# A helical minibinder against a Halodesulfovibrio YlxR domain-containing protein

Target, from the Halodesulfovibrio YlxR domain-containing protein: MHKAIRKNHTPVRRCVICRTNLPKSELNRYVCIKTESGEIKPVLDEEQVMPGRGYYICNSPECEKRFAKFRGWRK

Starting binder, 79 residues: SEEERRRERLMRYLQGKLDFYDAMLFRYRRRARRSRDPRARRMVRRYRRKIRIGDEAAYLLERGGDWEEIERLLRELMQ

The predicted pose of the binder on its target:
Amino acid sequence: MHKAIRKNHTPVRRCVICRTNLPKSELNRYVCIKTESGEIKPVLDEEQVMPGRGYYICNSPECEKRFAKFRGWRK
Amino acid sequence: SEEERRRERLMRYLQGKLDFYDAMLFRYRRRARRSRDPRARRMVRRYRRKIRIGDEAAYLLERGGDWEEIERLLRELMQ
Repeated sequence: MHKAIRKNHTPVRRCVICRTNLPKSELNRYVCIKTESGEIKPVLDEEQVMPGRGYYICNSPECEKRFAKFRGWRK
Repeated sequence: SEEERRRERLMRYLQGKLDFYDAMLFRYRRRARRSRDPRARRMVRRYRRKIRIGDEAAYLLERGGDWEEIERLLRELMQ
């Protein structure tokens, strides 16, 4: 018998709003882009493939709402 | 508690690193596909390794794992 495979290092990330650690697949990743006006705004990275600084948000509507007020990328 | 605060601080630091490594991995994967550049492929492997190490450290931090192992993994990330 092969040695027992432990729970693999399932990639977990942390929701920036509620601070819950969840598998990456259970999180929405947003990447900040600079608009034409120079404003920095998050854009949903549906496939989790976009280069750039990412932020993970859980699927909770409450966290999505509060993320609209999040300004962590300005710092 | 002080230990919980330390773990929280380290987890926040580590998650910032992992976000950066994710971004780098995606950048070099795209470059490697387009150019077949061996340097880009080396960078893909490098950031996959960093992510693997960081994921292990995050797992241990979440579960209150061995502090010596966490420190070793974090030192390896700094390489």

The site combined target strands carrying Arg13, Arg14, Arg29 and Tyr56 with loops around His9 and from Glu47 to Gly54. The binder's first helix ran from target Arg14 to the latter loop, while its second helix lay against target Pro11, Arg13 and Asn21.

Every structure and outcome here came from a structure prediction model, not from measurement. Each mutant was made from, and compared with, the best binder so far, called the template.

## Along the target's Arg13 and Arg14

The first mutant was M11Y/F26R/R46I/D55E. Binder Met11 had rested on target Arg14, and Phe26 on target Arg29, Gln48, Val49 and Met50. Binder Asp55 had touched target Pro11 and formed a salt bridge with Arg13. The mutant scored far below the template and could not be placed reliably. An arginine facing target Arg29 may have been repelled, though any of the mutations could have contributed.

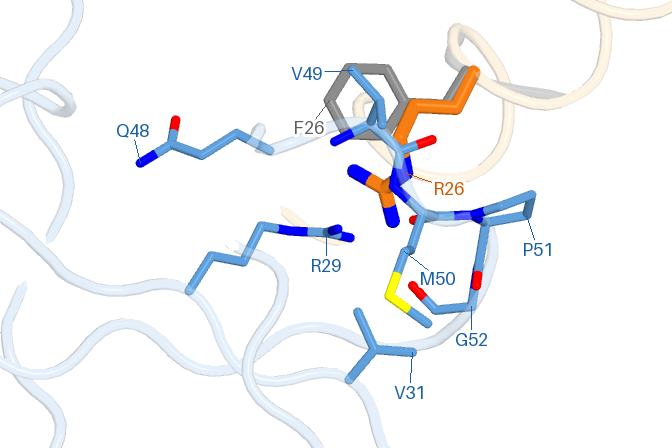
F26R laid onto the template's pose, with the old side chain gray, the new one orange and target residues, including Arg29 and Val49, blue. Throughout, dashed lines are the polar contacts of just the one model drawn; only those that persist from model to model count as bonds in the text.

In R9E/Q15E/E56R, the main contact at stake was binder Gln15, which lay against target Arg13 and Arg14 and hydrogen-bonded to the latter's backbone. Predicted affinity decreased. With the binding mode uncertain, the contacts offered no explanation.

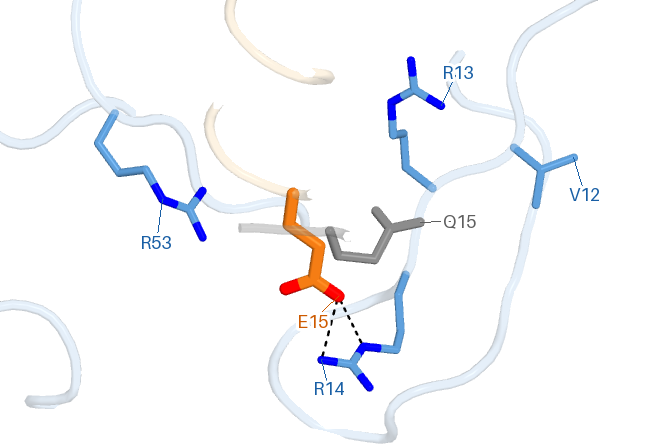
Q15E beside target Val12, Arg13 and Arg14.

L10M/F20P/D22E/F26L altered binder Phe26 again, along with Asp22, which paired with target Arg13 and Lys24 and hydrogen-bonded to Tyr56. This mutant underperformed in silico, and its placement was unclear. Proline lacks the backbone NH that a helix needs, so F20P may have distorted the first helix even without touching the target.

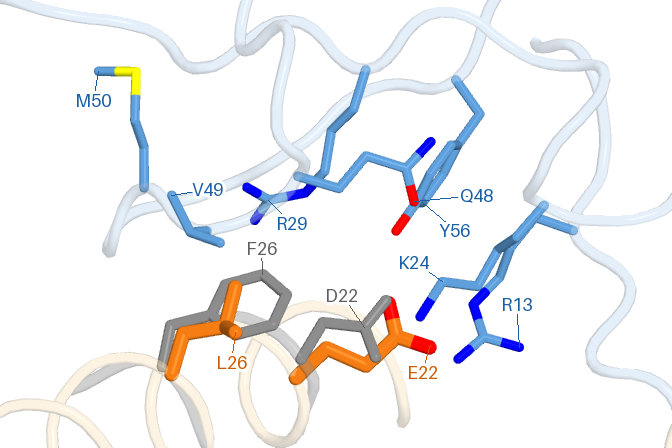
F26L and D22E laid onto the template's pose, near target Arg13, Lys24, Arg29 and Tyr56.

Q15L alone exchanged the amide that bonded to the backbone of target Arg14 for a hydrocarbon. Predicted affinity increased, and the mutant became the template. Binder Leu15 lost the hydrogen bond and the contact with target Arg13 but stayed against Arg14. Arginine has a nonpolar stem, and leucine probably covered it without the cost of stripping water from an amide.

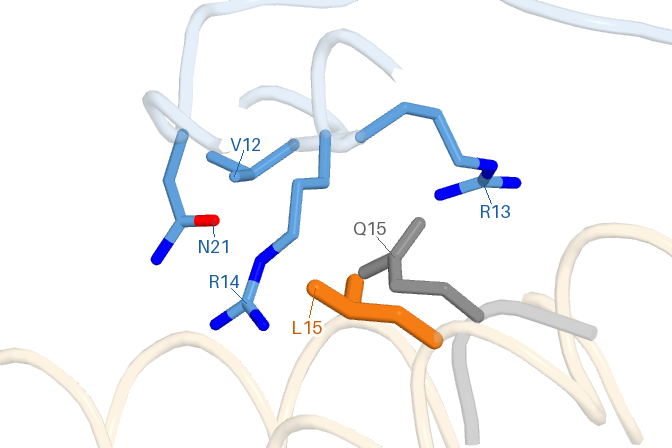
Q15L next to target Arg13 and Arg14.

## The target's Glu47–Gly54 loop and neighboring basic residues

F26G/D55L/E56Y/Y59H changed binder Phe26 at the target loop, Asp55 at target Arg13, and two residues near target His9. By the model, it was much less likely to bind. No dependable complex emerged, plausibly because leucine cannot form a salt bridge and glycine both removes a side chain and loosens a helix.

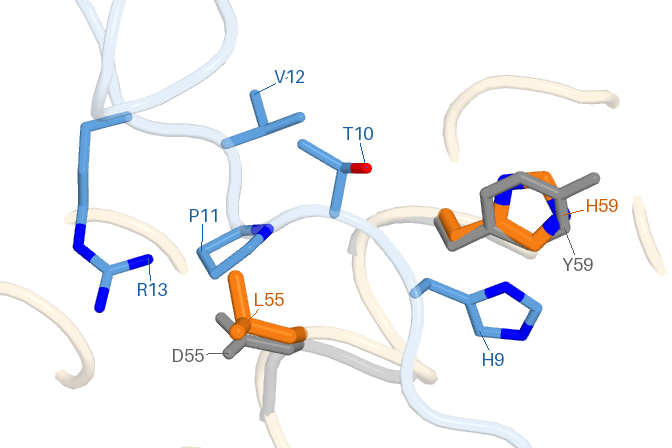
D55L and Y59H laid onto the template's pose, by target His9, Pro11 and Arg13.

Next came G16E/A23V/F26N. Binder Gly16 had no regular partner, Ala23 only grazed target Arg29, Pro51 and Gly52, and Phe26 still leaned on the target loop. The mutant far outperformed the template in silico and replaced it.

The binder shifted, setting Val23 against target Val49 and letting Asn26 hydrogen-bond to the backbone of target Gln48. Binder Asp19 gained a salt bridge to target Arg29 and a bond to the Gly54 backbone, and Leu15 reached target Arg13. Binder Asp22 and Arg30 released target Tyr56 and Pro51, respectively. Removing the bulky ring may have allowed this more polar fit.

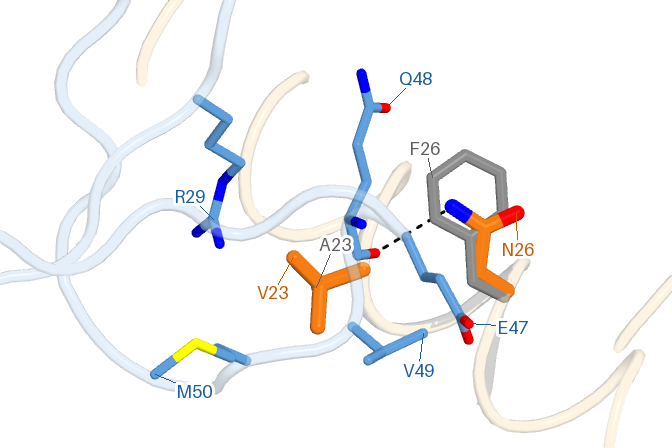
F26N and A23V near target Gln48 and Val49, with the old binder laid onto the new pose.

D19Y/D22Y/D55F put aromatic rings in place of the binder aspartates paired with target Arg29, Arg13 and Lys24. Predicted affinity fell sharply, and the model could not settle on an arrangement. The basic surface had presumably lost its countercharges while being asked to accommodate more bulk.

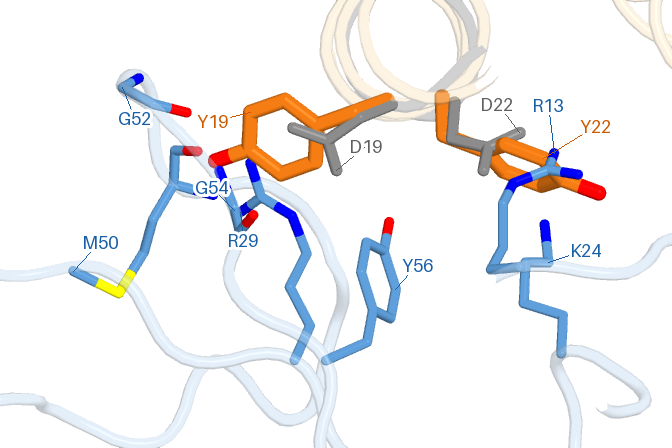
D19Y and D22Y laid onto the template's pose, among target Arg13, Lys24, Arg29 and Tyr56.

With L18H/R52K/D55N, two binder residues touching target Arg13 changed, Leu18 and Asp55. The result scored well below the template, with no trustworthy pose. Asparagine keeps aspartate's size without its charge, which suggested that the salt bridge mattered, although disturbed packing at binder position 18 could also have been responsible.

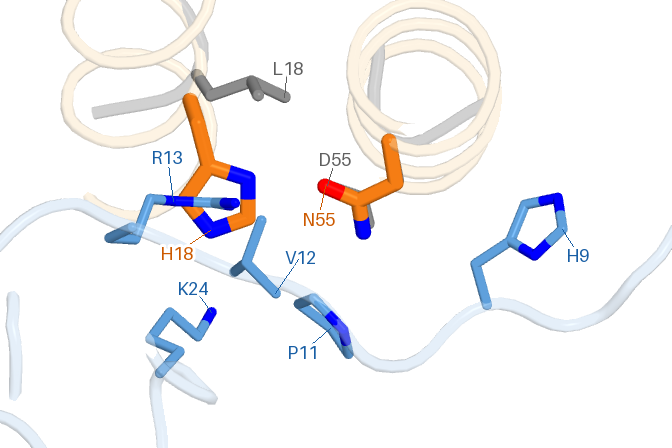
D55N and L18H laid onto the template's pose, around target Pro11 and Arg13.

R30M/D55I/Y59E replaced binder Arg30, by then paired with target Glu47 and touching Val49, together with Asp55 at target Arg13 and Tyr59 at target His9. It underperformed badly in silico and was not docked convincingly. The loss of salt bridges from both helices was a reasonable explanation.

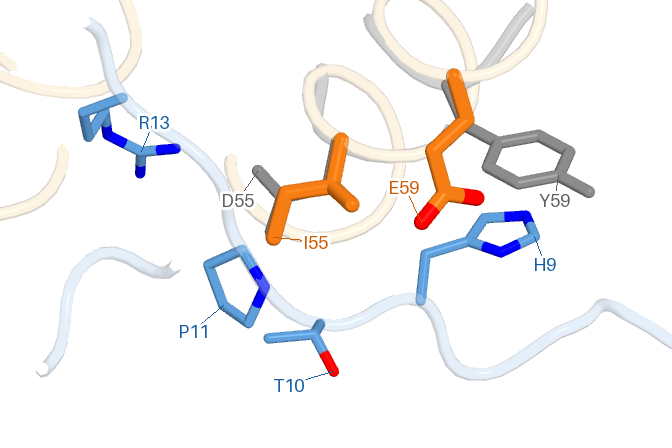
D55I and Y59E laid onto the template's pose, facing target His9, Pro11 and Arg13.

## The second helix over the target's Pro11 and Val12

Of the binder residues changed in Y13F/A57M/A58V/E62L, only Glu62 had a consistent contact, touching and hydrogen-bonding to target Asn21. The mutant scored above the template, and all four mutations were carried forward. Binder Val58 now met target Val12, while Leu62 stayed against target Asn21 without the hydrogen bond. Added nonpolar contact may have helped, but no single mutation could be credited.

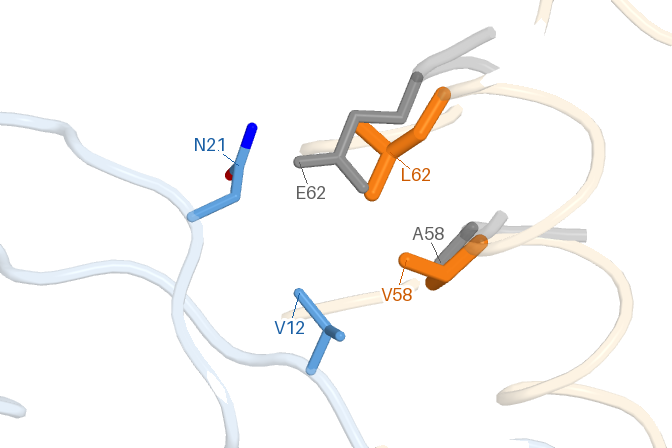
E62L and A58V opposite target Val12 and Asn21.

D55E lengthened the binder acid at target Pro11 and Arg13 by one methylene. Predicted affinity was essentially unchanged, so the template kept aspartate. Glutamate preserved both contacts, although binder Leu62 left target Asn21. The position seemed to tolerate extra length when the charge remained.

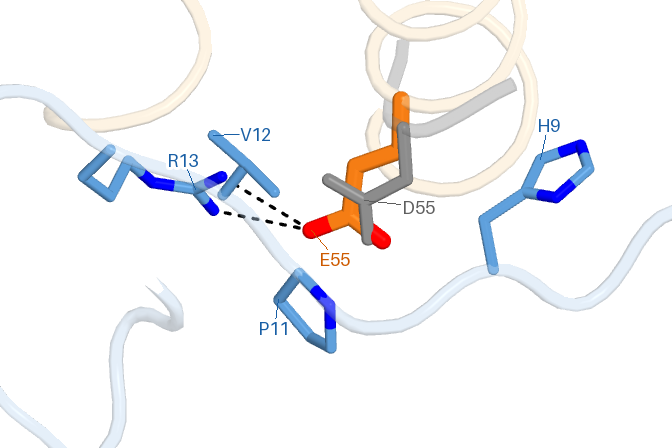
D55E alongside target Pro11 and Arg13.

## The first helix at the target's Arg29 and Val49

D19E made the same extension at binder Asp19, which engaged target Arg29, Tyr56 and the Gly54 backbone. This mutant scored far below the template. Glutamate held target Arg29 and Gly54 but lost Tyr56, and binder Asn26 and Arg27 lost backbone hydrogen bonds to target Glu47 and Val49. Charge was apparently not enough here, since the longer side chain seemed to upset the fit along the loop.

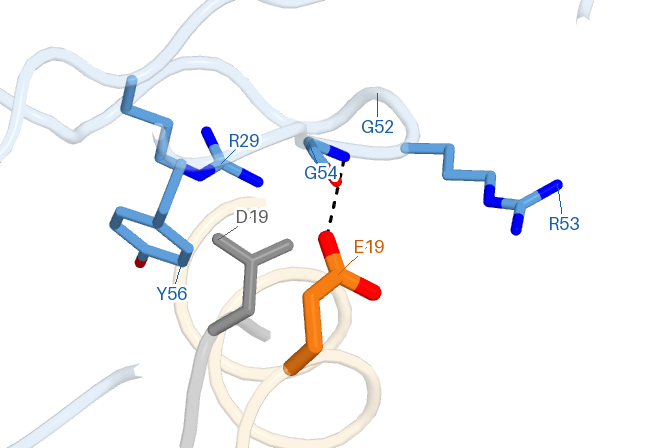
D19E among target Arg29, Gly54 and Tyr56.

N26F restored the original ring where binder Asn26 bonded to the backbones of target Glu47 and Gln48. The model judged it less likely to bind. Phenylalanine lay against target Val49, while binder Val23 and Arg27 lost their hold on that residue. This isolated a benefit of asparagine, probably because a small amide can satisfy exposed backbone while leaving room for its neighbors.

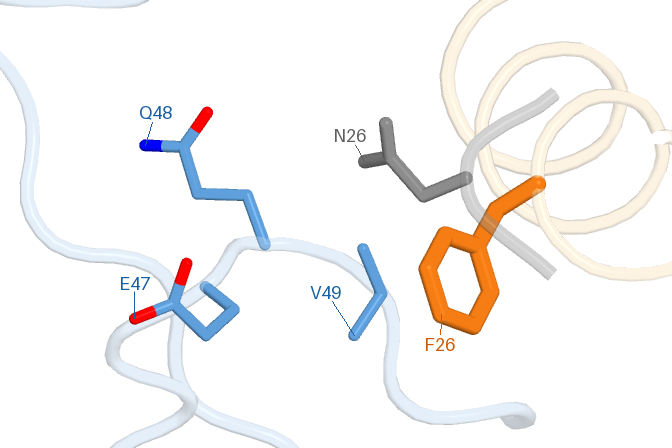
N26F against target Glu47, Gln48 and Val49.

R12E/N26G/R52Y removed the same amide and changed binder Arg12 and Arg52, which only brushed target Arg14 and Asn8, respectively. A large decrease in predicted affinity followed. Binder Glu12 gained a salt bridge to target Arg19 and Tyr52 skimmed target Arg6, but Gly26 made no lasting contact, and binder Arg27 and Arg30 no longer rested on target Val49. A looser grip on the loop likely outweighed the new ion pair.

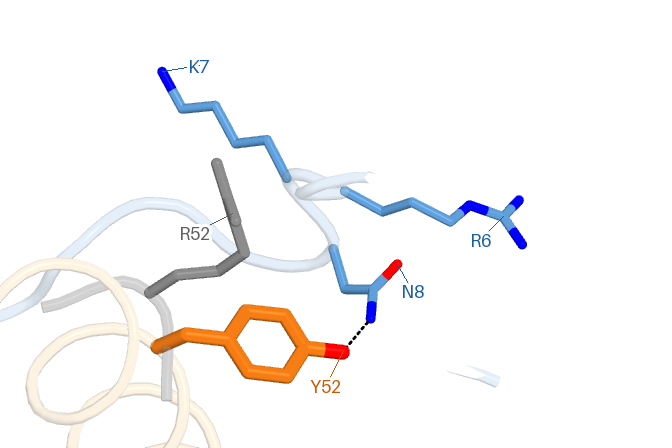
R52Y near target Arg6, Lys7 and Asn8.

L15R/D19F/I51L/R52F altered binder Leu15 on target Arg13 and Arg14, Asp19 at target Arg29, and two peripheral residues. It heavily underperformed the template in silico, leaving the pose unresolved. Adding a positive charge beside arginines while removing an acid would be expected to suit this surface poorly.

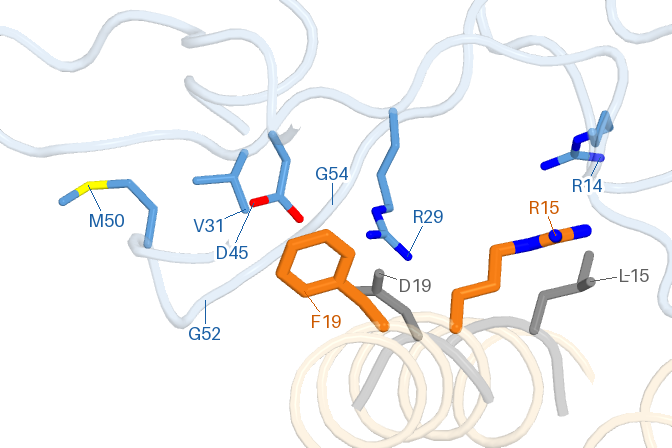
D19F and L15R with target Arg14, Arg29 and Gly54.

## Around the target's His9 and across the site

In R12Q/E56T/Y59N, binder Glu56 and Tyr59 had both lain against target His9, while Arg12 was marginal. The mutant scored about level with the template and was not adopted. Binder Thr56 and Asn59 still touched target His9, and Leu62 picked up target Val12, suggesting that this edge accepted varied side chains.

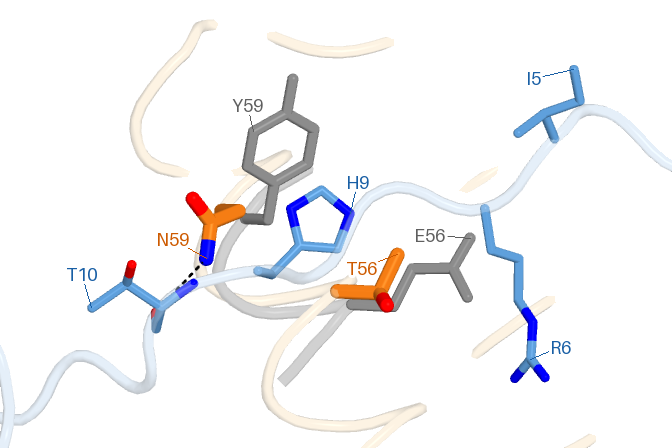
E56T and Y59N beside target His9 and Thr10.

D55Y placed a phenol where binder Asp55 met target Pro11 and Arg13. Binding became much less likely, by the model, and no reliable pose was found. Since glutamate had been tolerated, the probable cause was lost charge, the ring's bulk, or both.

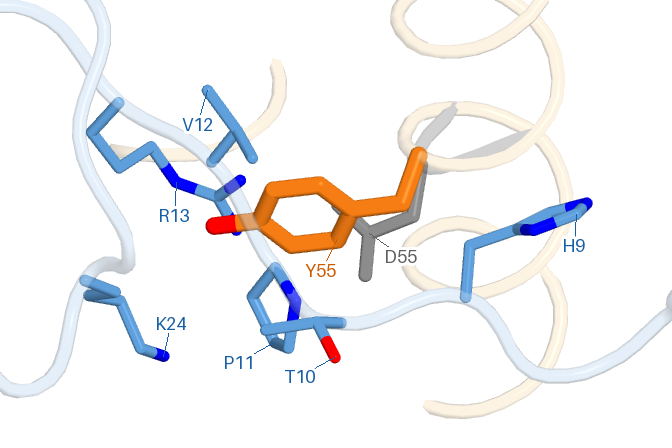
D55Y laid onto the template's pose, near target Pro11, Arg13 and Lys24.

E8R/V23W/V58A/L62E reversed the charge of binder Glu8, which paired with target Arg14 and Arg19. It also enlarged binder Val23 at target Val49 and reverted the residues facing target Val12 and Asn21. Predicted affinity dropped steeply. Binder Arg8 and Ala58 had no stable partners, and Trp23 lay along target Pro51, Gly52 and Arg53 in a shifted pose, where binder Asp19 lost target Arg29 and Gly54. Both charge repulsion and the large indole may have displaced the helix.

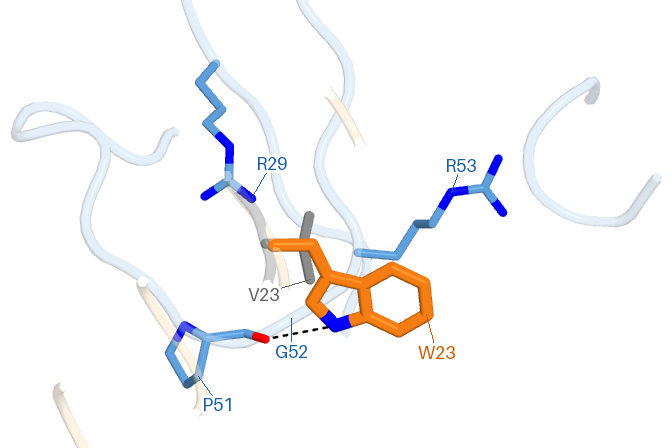
V23W by target Pro51, Gly52 and Arg53, with the old binder laid onto the new pose.

E56M swapped the binder acid resting on target His9 for a flexible nonpolar chain. It performed much like the template in silico and was not kept. Methionine touched target Ile5 as well as His9, but extra contact at this edge seemed to add little.

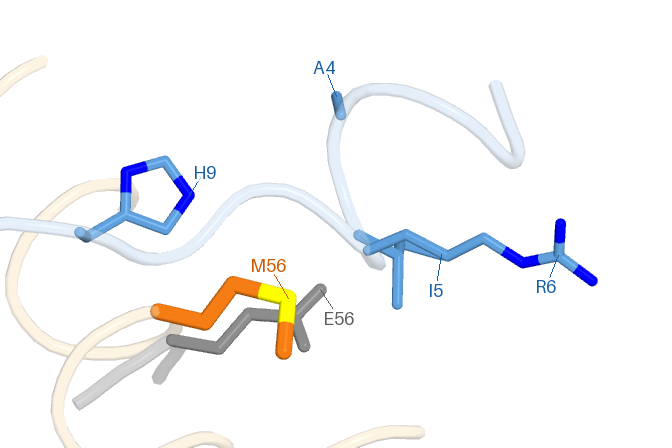
E56M next to target Ile5 and His9.

## The whole interface

The best design combined Q15L, G16E/A23V/F26N and Y13F/A57M/A58V/E62L. It scored far above the starting binder, and its interface was predicted with confidence.

Final binder: SEEERRRERLMRFLLEKLDFYDVMLNRYRRRARRSRDPRARRMVRRYRRKIRIGDEMVYLLLRGGDWEEIERLLRELMQ

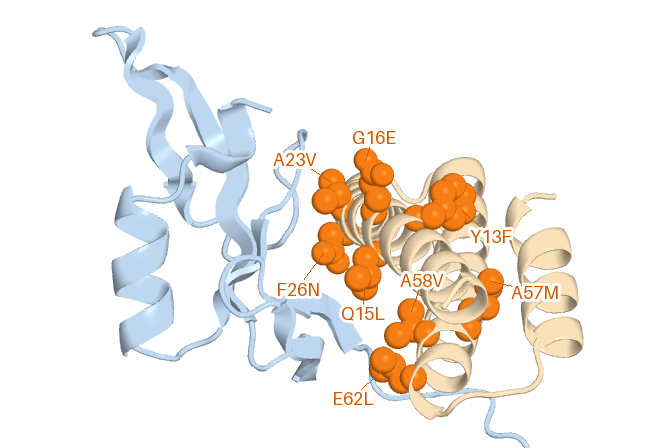
The final complex, with the target pale blue, the binder pale orange and side chains that differ from the start as orange spheres.

The predictions favored acids positioned to meet the target's basic side chains: binder Glu8 at target Arg14 and Arg19, Asp19 at target Arg29, Asp22 at target Arg13 and Lys24, and Asp55 at target Arg13. Position 19 needed aspartate's short reach, whereas position 55 accepted either acid. Positions 8 and 22 were never changed alone, so their importance was less certain.

Around those charges, the model preferred leucine at binder position 15, over the target's arginines, and asparagine at 26, bonding to the loop backbone alongside binder Arg27. Modest aliphatic residues at 23, 58 and 62 were favored as parts of larger changes, while 56 and 59 appeared permissive. The predictions argued against removing the interface acids or putting a ring at 26 and, less directly, against positive charges at 8 or 15, bulk at 23, and glycine at 26 or proline within the first helix.